# Designing a minibinder for a bacterial antibiotic biosynthesis monooxygenase

The binder covers a mostly helical surface of this monooxygenase, where an alanine-rich stretch lies beside a proline-containing loop, with several acidic side chains around them. Our starting minibinder has 66 residues and meets this surface with two helices and an N-terminal loop.

Target: MIAIIVDFEAKPGHGADLRDALLAQASNSKTHEPGCRHFDVVANPDNPEQFLLYELYDDAAAVEAHRAADYYARFRETIDPIVARRDFRQWELL

Starting binder: QPRFFDTRNPEDAIRLLRGLSEYLERAVERYLYLRRQGASDEEALEVYLSASRAVRRILRRYFFDQ

This is the structural model for those sequences.
């Protein structure tokens, strides 16, 4: 299985908008992607602009399907203007 | 975002096609599960249609729009 870990930081004052977009994407992936095994949105209680995503996919084709979803494109358009920093990591779950 | 497949390599092309076939089989299983839980045909079918659209985009990206 493939684990994806993403750290996000919103631009100042945009934490709530980023949170809502991340939760909507998580819901869409869990609902519509048979290859999405897990999708957590984790907030930093000490910084309302910081989030961590932990995502788990069956395989590479499942990750490609996630990226190819209509709502993924819209999600990326929504967050692009409000994200200050994004750190993406992709690991293999043993 | 890293690219998982290079379909100029036949082994990668087969691996991608098999993975997409398995993805669609899981979409069929989810359709069946949702119908058993009382979802309408339209609600359950949308999961399969969404998966099918994603598969078509992946195939275009890897085999046509290189």
């Amino acid at each position: 299985m493939i684990a994806i870990i993403v750290d996000f930081e919103a631009k100042p004052g945009h934490g709530a908008d980023l949170r809502d977009a991340l939760l909507a994407q998580a819901s869409n992936s869990k609902t519509h992607e048979p290859g999405c095994r897990h999708f957590d949105v984790v907030a930093n209680p000490d910084n309302p602009e910081q989030f961590l995503l932990y995502e788990l996919y069956d395989d590479a084709a499942a990750v490609e399907a996630h990226r190819a979803a209509d709502y993924y494109a819209r999600f990326r358009e929504t967050i692009d203007p409000i994200v200050a920093r994004r750190d993406f990591r992709q690991w293999e779950l043993l | 975002q890293p690219r998982f497949f290079d379909t100029r390599n036949p082994e990668d092309a087969i691996r991608l096609l098999r993975g997409l076939s398995e993805y669609l089989e899981r979409a069929v299983e989810r359709y069946l599960y949702l119908r058993r839980q009382g979802a309408s045909d339209e609600e359950a079918l949308e999961v399969y249609l969404s998966a099918s659209r994603a598969v078509r985009r992946i195939l275009r990206r890897y085999f046509f729009d290189q």

All structures and outcomes here come from computation, and none from experiment. Each step mutates the working design, the best binder so far, and is compared with it.

## Step 1: R26K+A54S

Where R26K+A54S is made, predicted affinity climbs. In the binder's first helix, lysine keeps arginine's salt bridge to target D58 and its contact with P34. In the second helix, serine still touches target A65 and also reaches A68. Either change could be responsible, and both enter the working design.

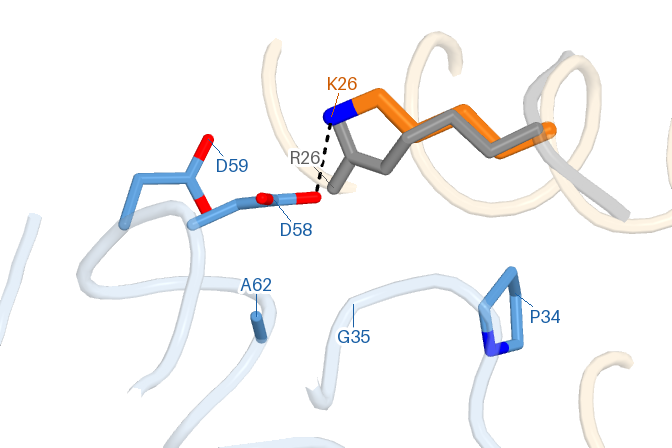
R26K near target P34 and D58, with the old side chain gray, the new one orange and target residues blue. Throughout, dashed lines are the polar contacts of just the one model drawn; the description keeps to bonds found in a majority of the models.

## Step 2: R3V+E46Y

What R3V+E46Y does, basically, is reduce predicted binding. Binder loop residue 3 loses its marginal contact with target E64, while tyrosine in the second helix rests against target H32, which glutamate only grazed. These contacts do not explain the loss, and neither mutation is kept.

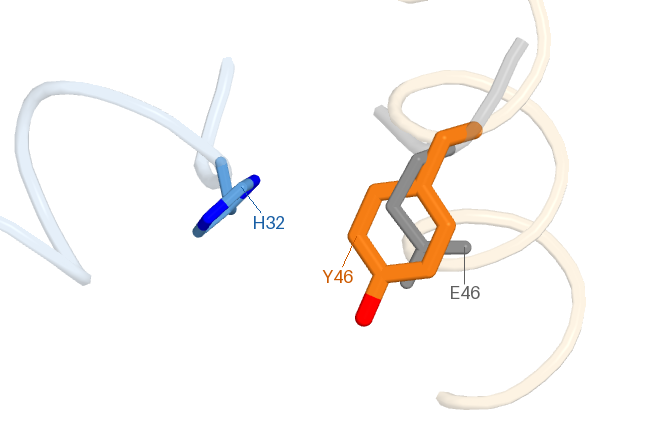
E46Y beside target H32.

## Step 3: S50H+S54V

The S50H+S54V variant's engagement with the target likely fades. Both larger side chains reach further from the second helix: histidine adds target A69 and Y71 to H32, and valine adds A69 to A65 and A68. However, binder R53 loses its salt bridge to target D70. The added bulk may disturb the helix's fit, and both serines stay.

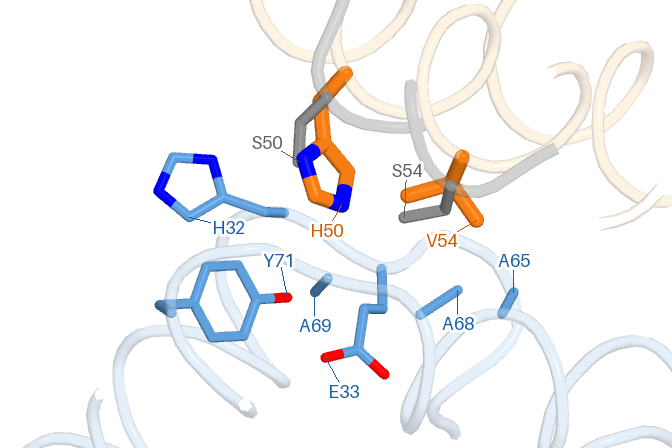
S50H and S54V near target H32, A65, A68, A69 and Y71.

## Step 4: F4Q

For mutant F4Q, the predicted classification is affinity-enhancing. In the binder's loop, glutamine gives up phenylalanine's contact with target I2 but retains A60, V63 and E64. It forms a hydrogen bond to target Q90 and a backbone hydrogen bond with E64. Neighboring binder F5 also gains contact with target A61.

This site seems to suit an amide that can both pack and bond, even though binder K26 now lies near the like-charged target R37. F4Q joins the working design.

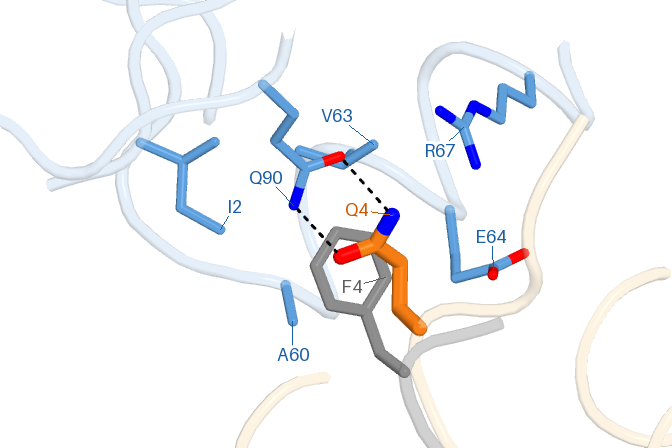
F4Q among target I2, A60, V63, E64 and Q90.

## Step 5: F5Y+I58V

Variant F5Y+I58V, set against the target, shows a predicted gain in affinity. Tyrosine preserves the loop's packing against target A60, A61 and E64 and adds a hydrogen bond to the A61 backbone. Valine, in the second helix, keeps target E64 but releases A65 and A68. Binder L20 and S50 pick up contacts with target A61 and H32, respectively.

The new bond, the trimmed side chain or both may improve the fit. Both mutations are carried forward.

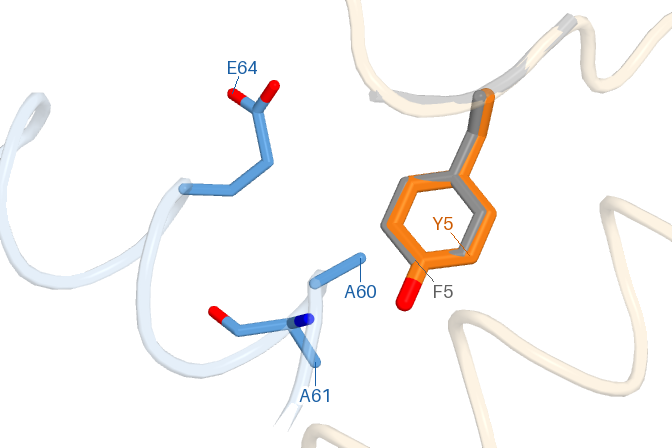
F5Y against target A60, A61 and E64.

## Step 6: R30M

For R30M, the computed call is no real difference. Arginine in the binder's first helix hydrogen-bonds to the backbone of target K30, T31 and E33 and lies against P34. Methionine keeps only the P34 contact, so a long, flexible nonpolar chain apparently makes up for the missing bonds. With no gain, arginine stays.

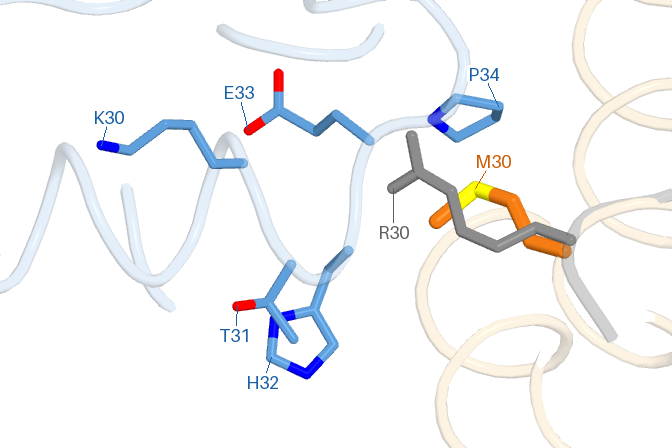
R30M beside target K30 through P34.

## Step 7: R30A+S54Q

Where R30A+S54Q is made, predicted affinity drops sharply. Alanine is too short to keep any of arginine's contacts. Glutamine trades target A68 for A69 and hydrogen-bonds to Y71, while binder A51 gains target P34 and binder S50 loses H32. Either the lost reach or the added bulk could be costly, and the pair is set aside.

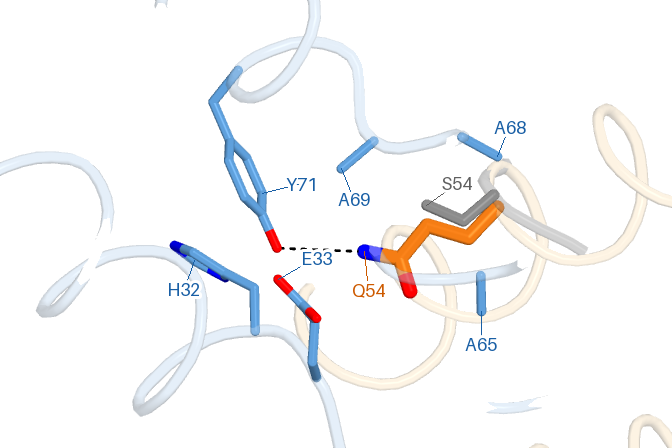
S54Q near target A65, A68, A69 and Y71.

## Step 8: A27L+A51V

What A27L+A51V does, basically, is greatly reduce predicted binding. Both binder alanines, one on each helix, only skim the target around P34. Leucine now presses against P34, while valine remains marginal at H32 and P34. Binder L20 and S50 lose their target contacts, suggesting that the larger residues nudge the helices out of place. The alanines remain.

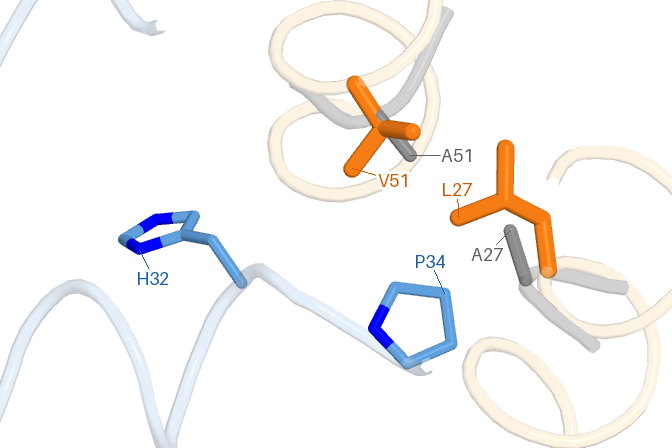
A27L and A51V near target H32 and P34.

## Step 9: R30F+R57K

The R30F+R57K variant's engagement with the target likely weakens. Phenylalanine touches target T31 and P34 but cannot reproduce arginine's hydrogen bonds. In the second helix, lysine retains the packing and backbone bond at target A68 and forms a salt bridge with D70. Yet binder S50 loses target H32, and binder S54 loses A68. The rigid ring may fit poorly, though lysine could share the blame. Neither is kept.

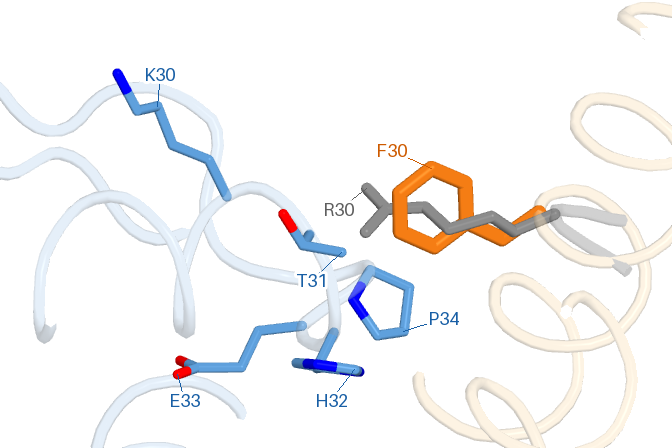
R30F beside target T31 and P34.

## Step 10: A27V

For mutant A27V, the predicted classification is affinity-reducing. Valine makes firmer contact with target P34 than alanine does, but binder L20 and S50 again lose their partners, and binder R30 loses its bond to the target E33 backbone. This single mutation suggests that even modest bulk here acts as a wedge, so alanine stays.

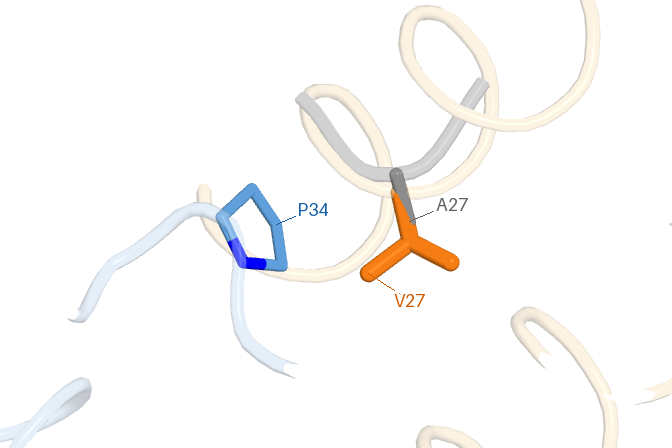
A27V next to target P34.

## Step 11: Y5A

Variant Y5A shows a large predicted loss in affinity. Alanine makes none of tyrosine's contacts with target A60, A61 and E64. The effect spreads along the binder's loop: Q1 and P2 lose their hydrogen bonds to target R67, and Q4 leaves A60. Binder L16 gains target A61, evidently too little to compensate. Tyrosine appears to anchor the loop and is retained.

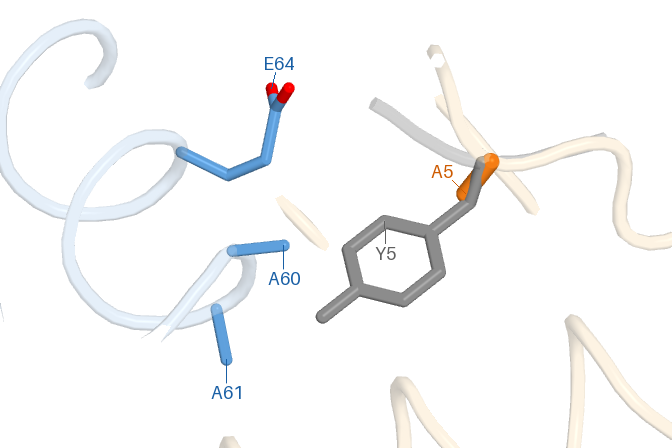
Y5A beside target A60, A61 and E64.

## Step 12: E25R+R57K

For E25R+R57K, the computed call is far worse. Binder E25, in the first helix, has no lasting target contact, whereas binder R57 engages target A68 and D70. The variant cannot be placed reliably, so contacts offer no explanation. R57K allows a pose in step 9, which casts suspicion on the charge reversal or the combination. Both are discarded.

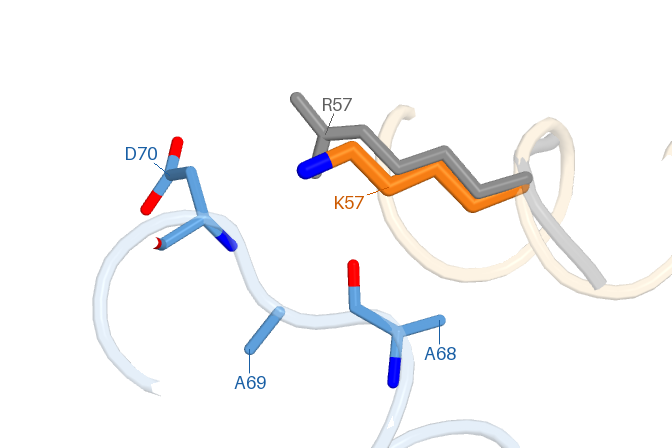
R57K near target A68, A69 and D70, with the variant overlaid on the earlier design's pose.

## Step 13: A51K

Where A51K is made, predicted affinity falls steeply. Alanine just brushes target H32 and P34, and with lysine the binder's position becomes uncertain. A long, charged chain plausibly lacks room here, so the working design is unchanged.

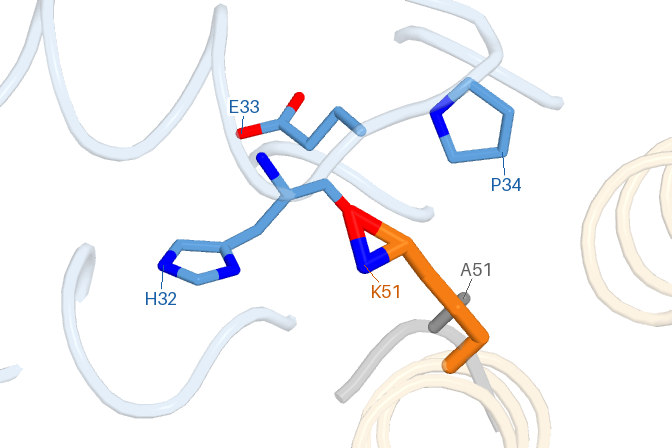
A51K near target H32, E33 and P34.

## Step 14: G19I+A51P

What G19I+A51P does, basically, is cut predicted binding severely. Binder G19, in the first helix, sits at the edge of contact with target D59 and A61, as binder A51 does with H32 and P34. No dependable pose emerges. Isoleucine may crowd the target, or proline may distort the second helix. Neither is adopted.

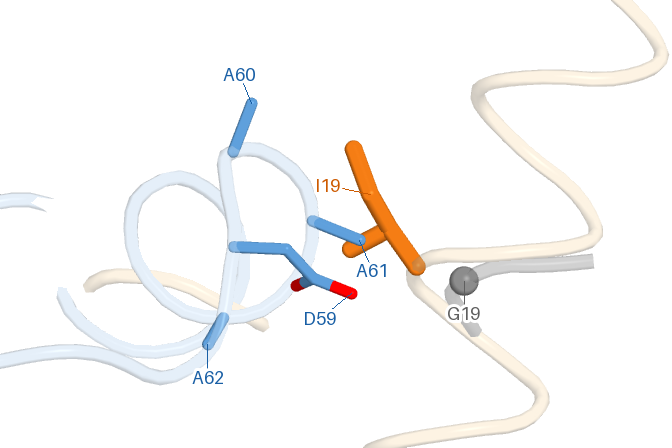
G19I near target D59 through A62, with the variant overlaid on the earlier design's pose.

## Step 15: R30Y

The R30Y variant's engagement with the target likely declines. Tyrosine only grazes target K30 and T31, losing both the backbone bonds and the P34 packing. Methionine preserves that packing at no apparent cost, so a flexible chain seems to fit better than this ring. Arginine remains.

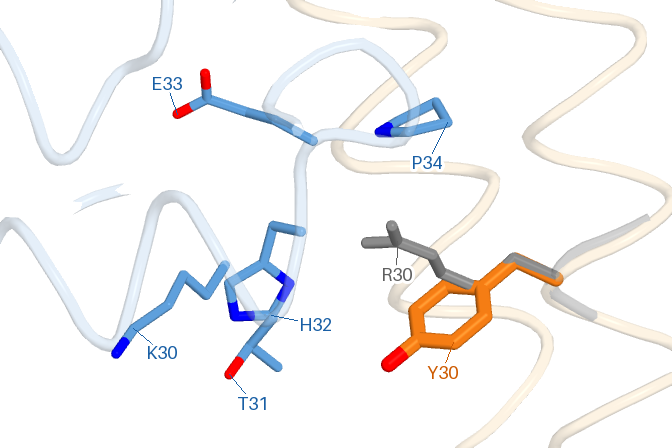
R30Y beside target K30 through P34.

## Step 16: R3I+Y5S

For mutant R3I+Y5S, the predicted classification is strongly affinity-reducing. Neither new loop residue holds a target contact. As with Y5A, binder Q1 and P2 release target R67, binder Q4 leaves A60, and binder L16 gains A61. The repeated pattern points to the missing ring, although isoleucine may contribute. Both are rejected.

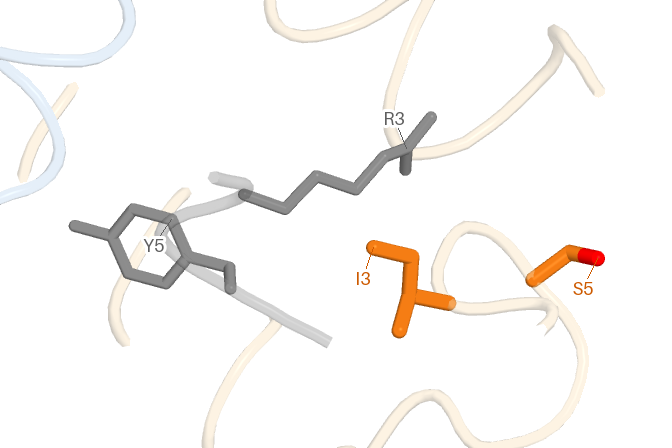
R3I and Y5S, with the old binder overlaid on the new pose and no target residue close enough to draw.

## Step 17: R30Y+V47S

Variant R30Y+V47S shows a predicted loss in affinity. Tyrosine again gives up arginine's contacts and only brushes target T31. In the second helix, serine loses valine's packing against target H32, while binder S50 and S54 leave H32 and A68, respectively. Since R30Y already does worse alone, serine's share is unclear. Neither is retained.

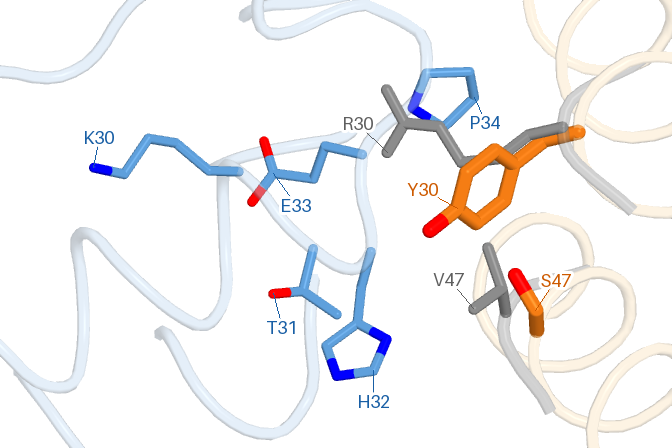
R30Y and V47S near target K30 through P34.

## Step 18: K26L+R61K

For K26L+R61K, the computed call is about the same. Leucine keeps contact with target P34 but gives up the D58 salt bridge. In the second helix, lysine preserves arginine's salt bridge to target E64. The D58 pairing therefore looks dispensable, at least in this combination, and the working design stands.

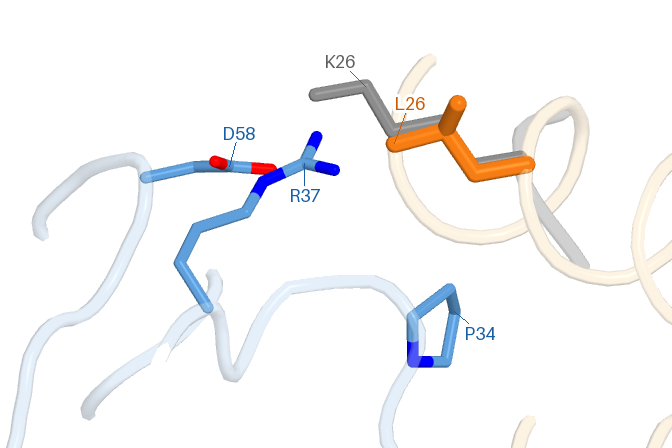
K26L near target P34, R37 and D58.

## What the target wants from a binder

The best design comes from step 5 and carries F4Q+F5Y+R26K+A54S+I58V. Its interface is modelled with confidence, and it is predicted to bind far better than the starting binder.

Final binder: QPRQYDTRNPEDAIRLLRGLSEYLEKAVERYLYLRRQGASDEEALEVYLSASRSVRRVLRRYFFDQ

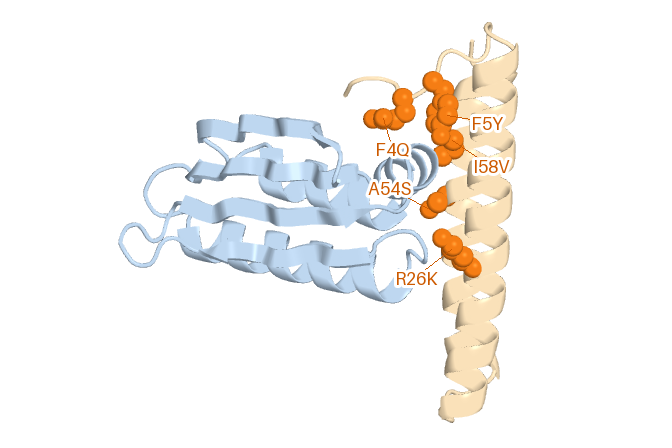
The whole final complex, with the target pale blue, the binder pale orange and side chains that differ from the start as orange spheres.

In the binder's loop, the predictions favor glutamine at position 4, bonding to target Q90, and an aromatic anchor at 5, here tyrosine, against target A60, A61 and E64. On the first helix, they favor a long, flexible residue at 30, arginine or methionine, that reaches target P34. Lysine or leucine appears acceptable at 26.

The favored design also keeps several contacts never tested singly. Binder Y23 covers target P34, G35, A62 and A65, and binder V47 and S50 meet H32. Binder R53 and R57 engage target D70, while binder V58, R61 and Y62 gather around E64.

The predictions argue against removing the ring at binder position 5, placing tyrosine at 30, or enlarging A27 or A51. With weaker evidence from paired mutations, they also favor small residues at 19, 50 and 54 and keeping E25. This surface seems to prefer close-fitting helices, where added bulk can cost more than a new contact gains.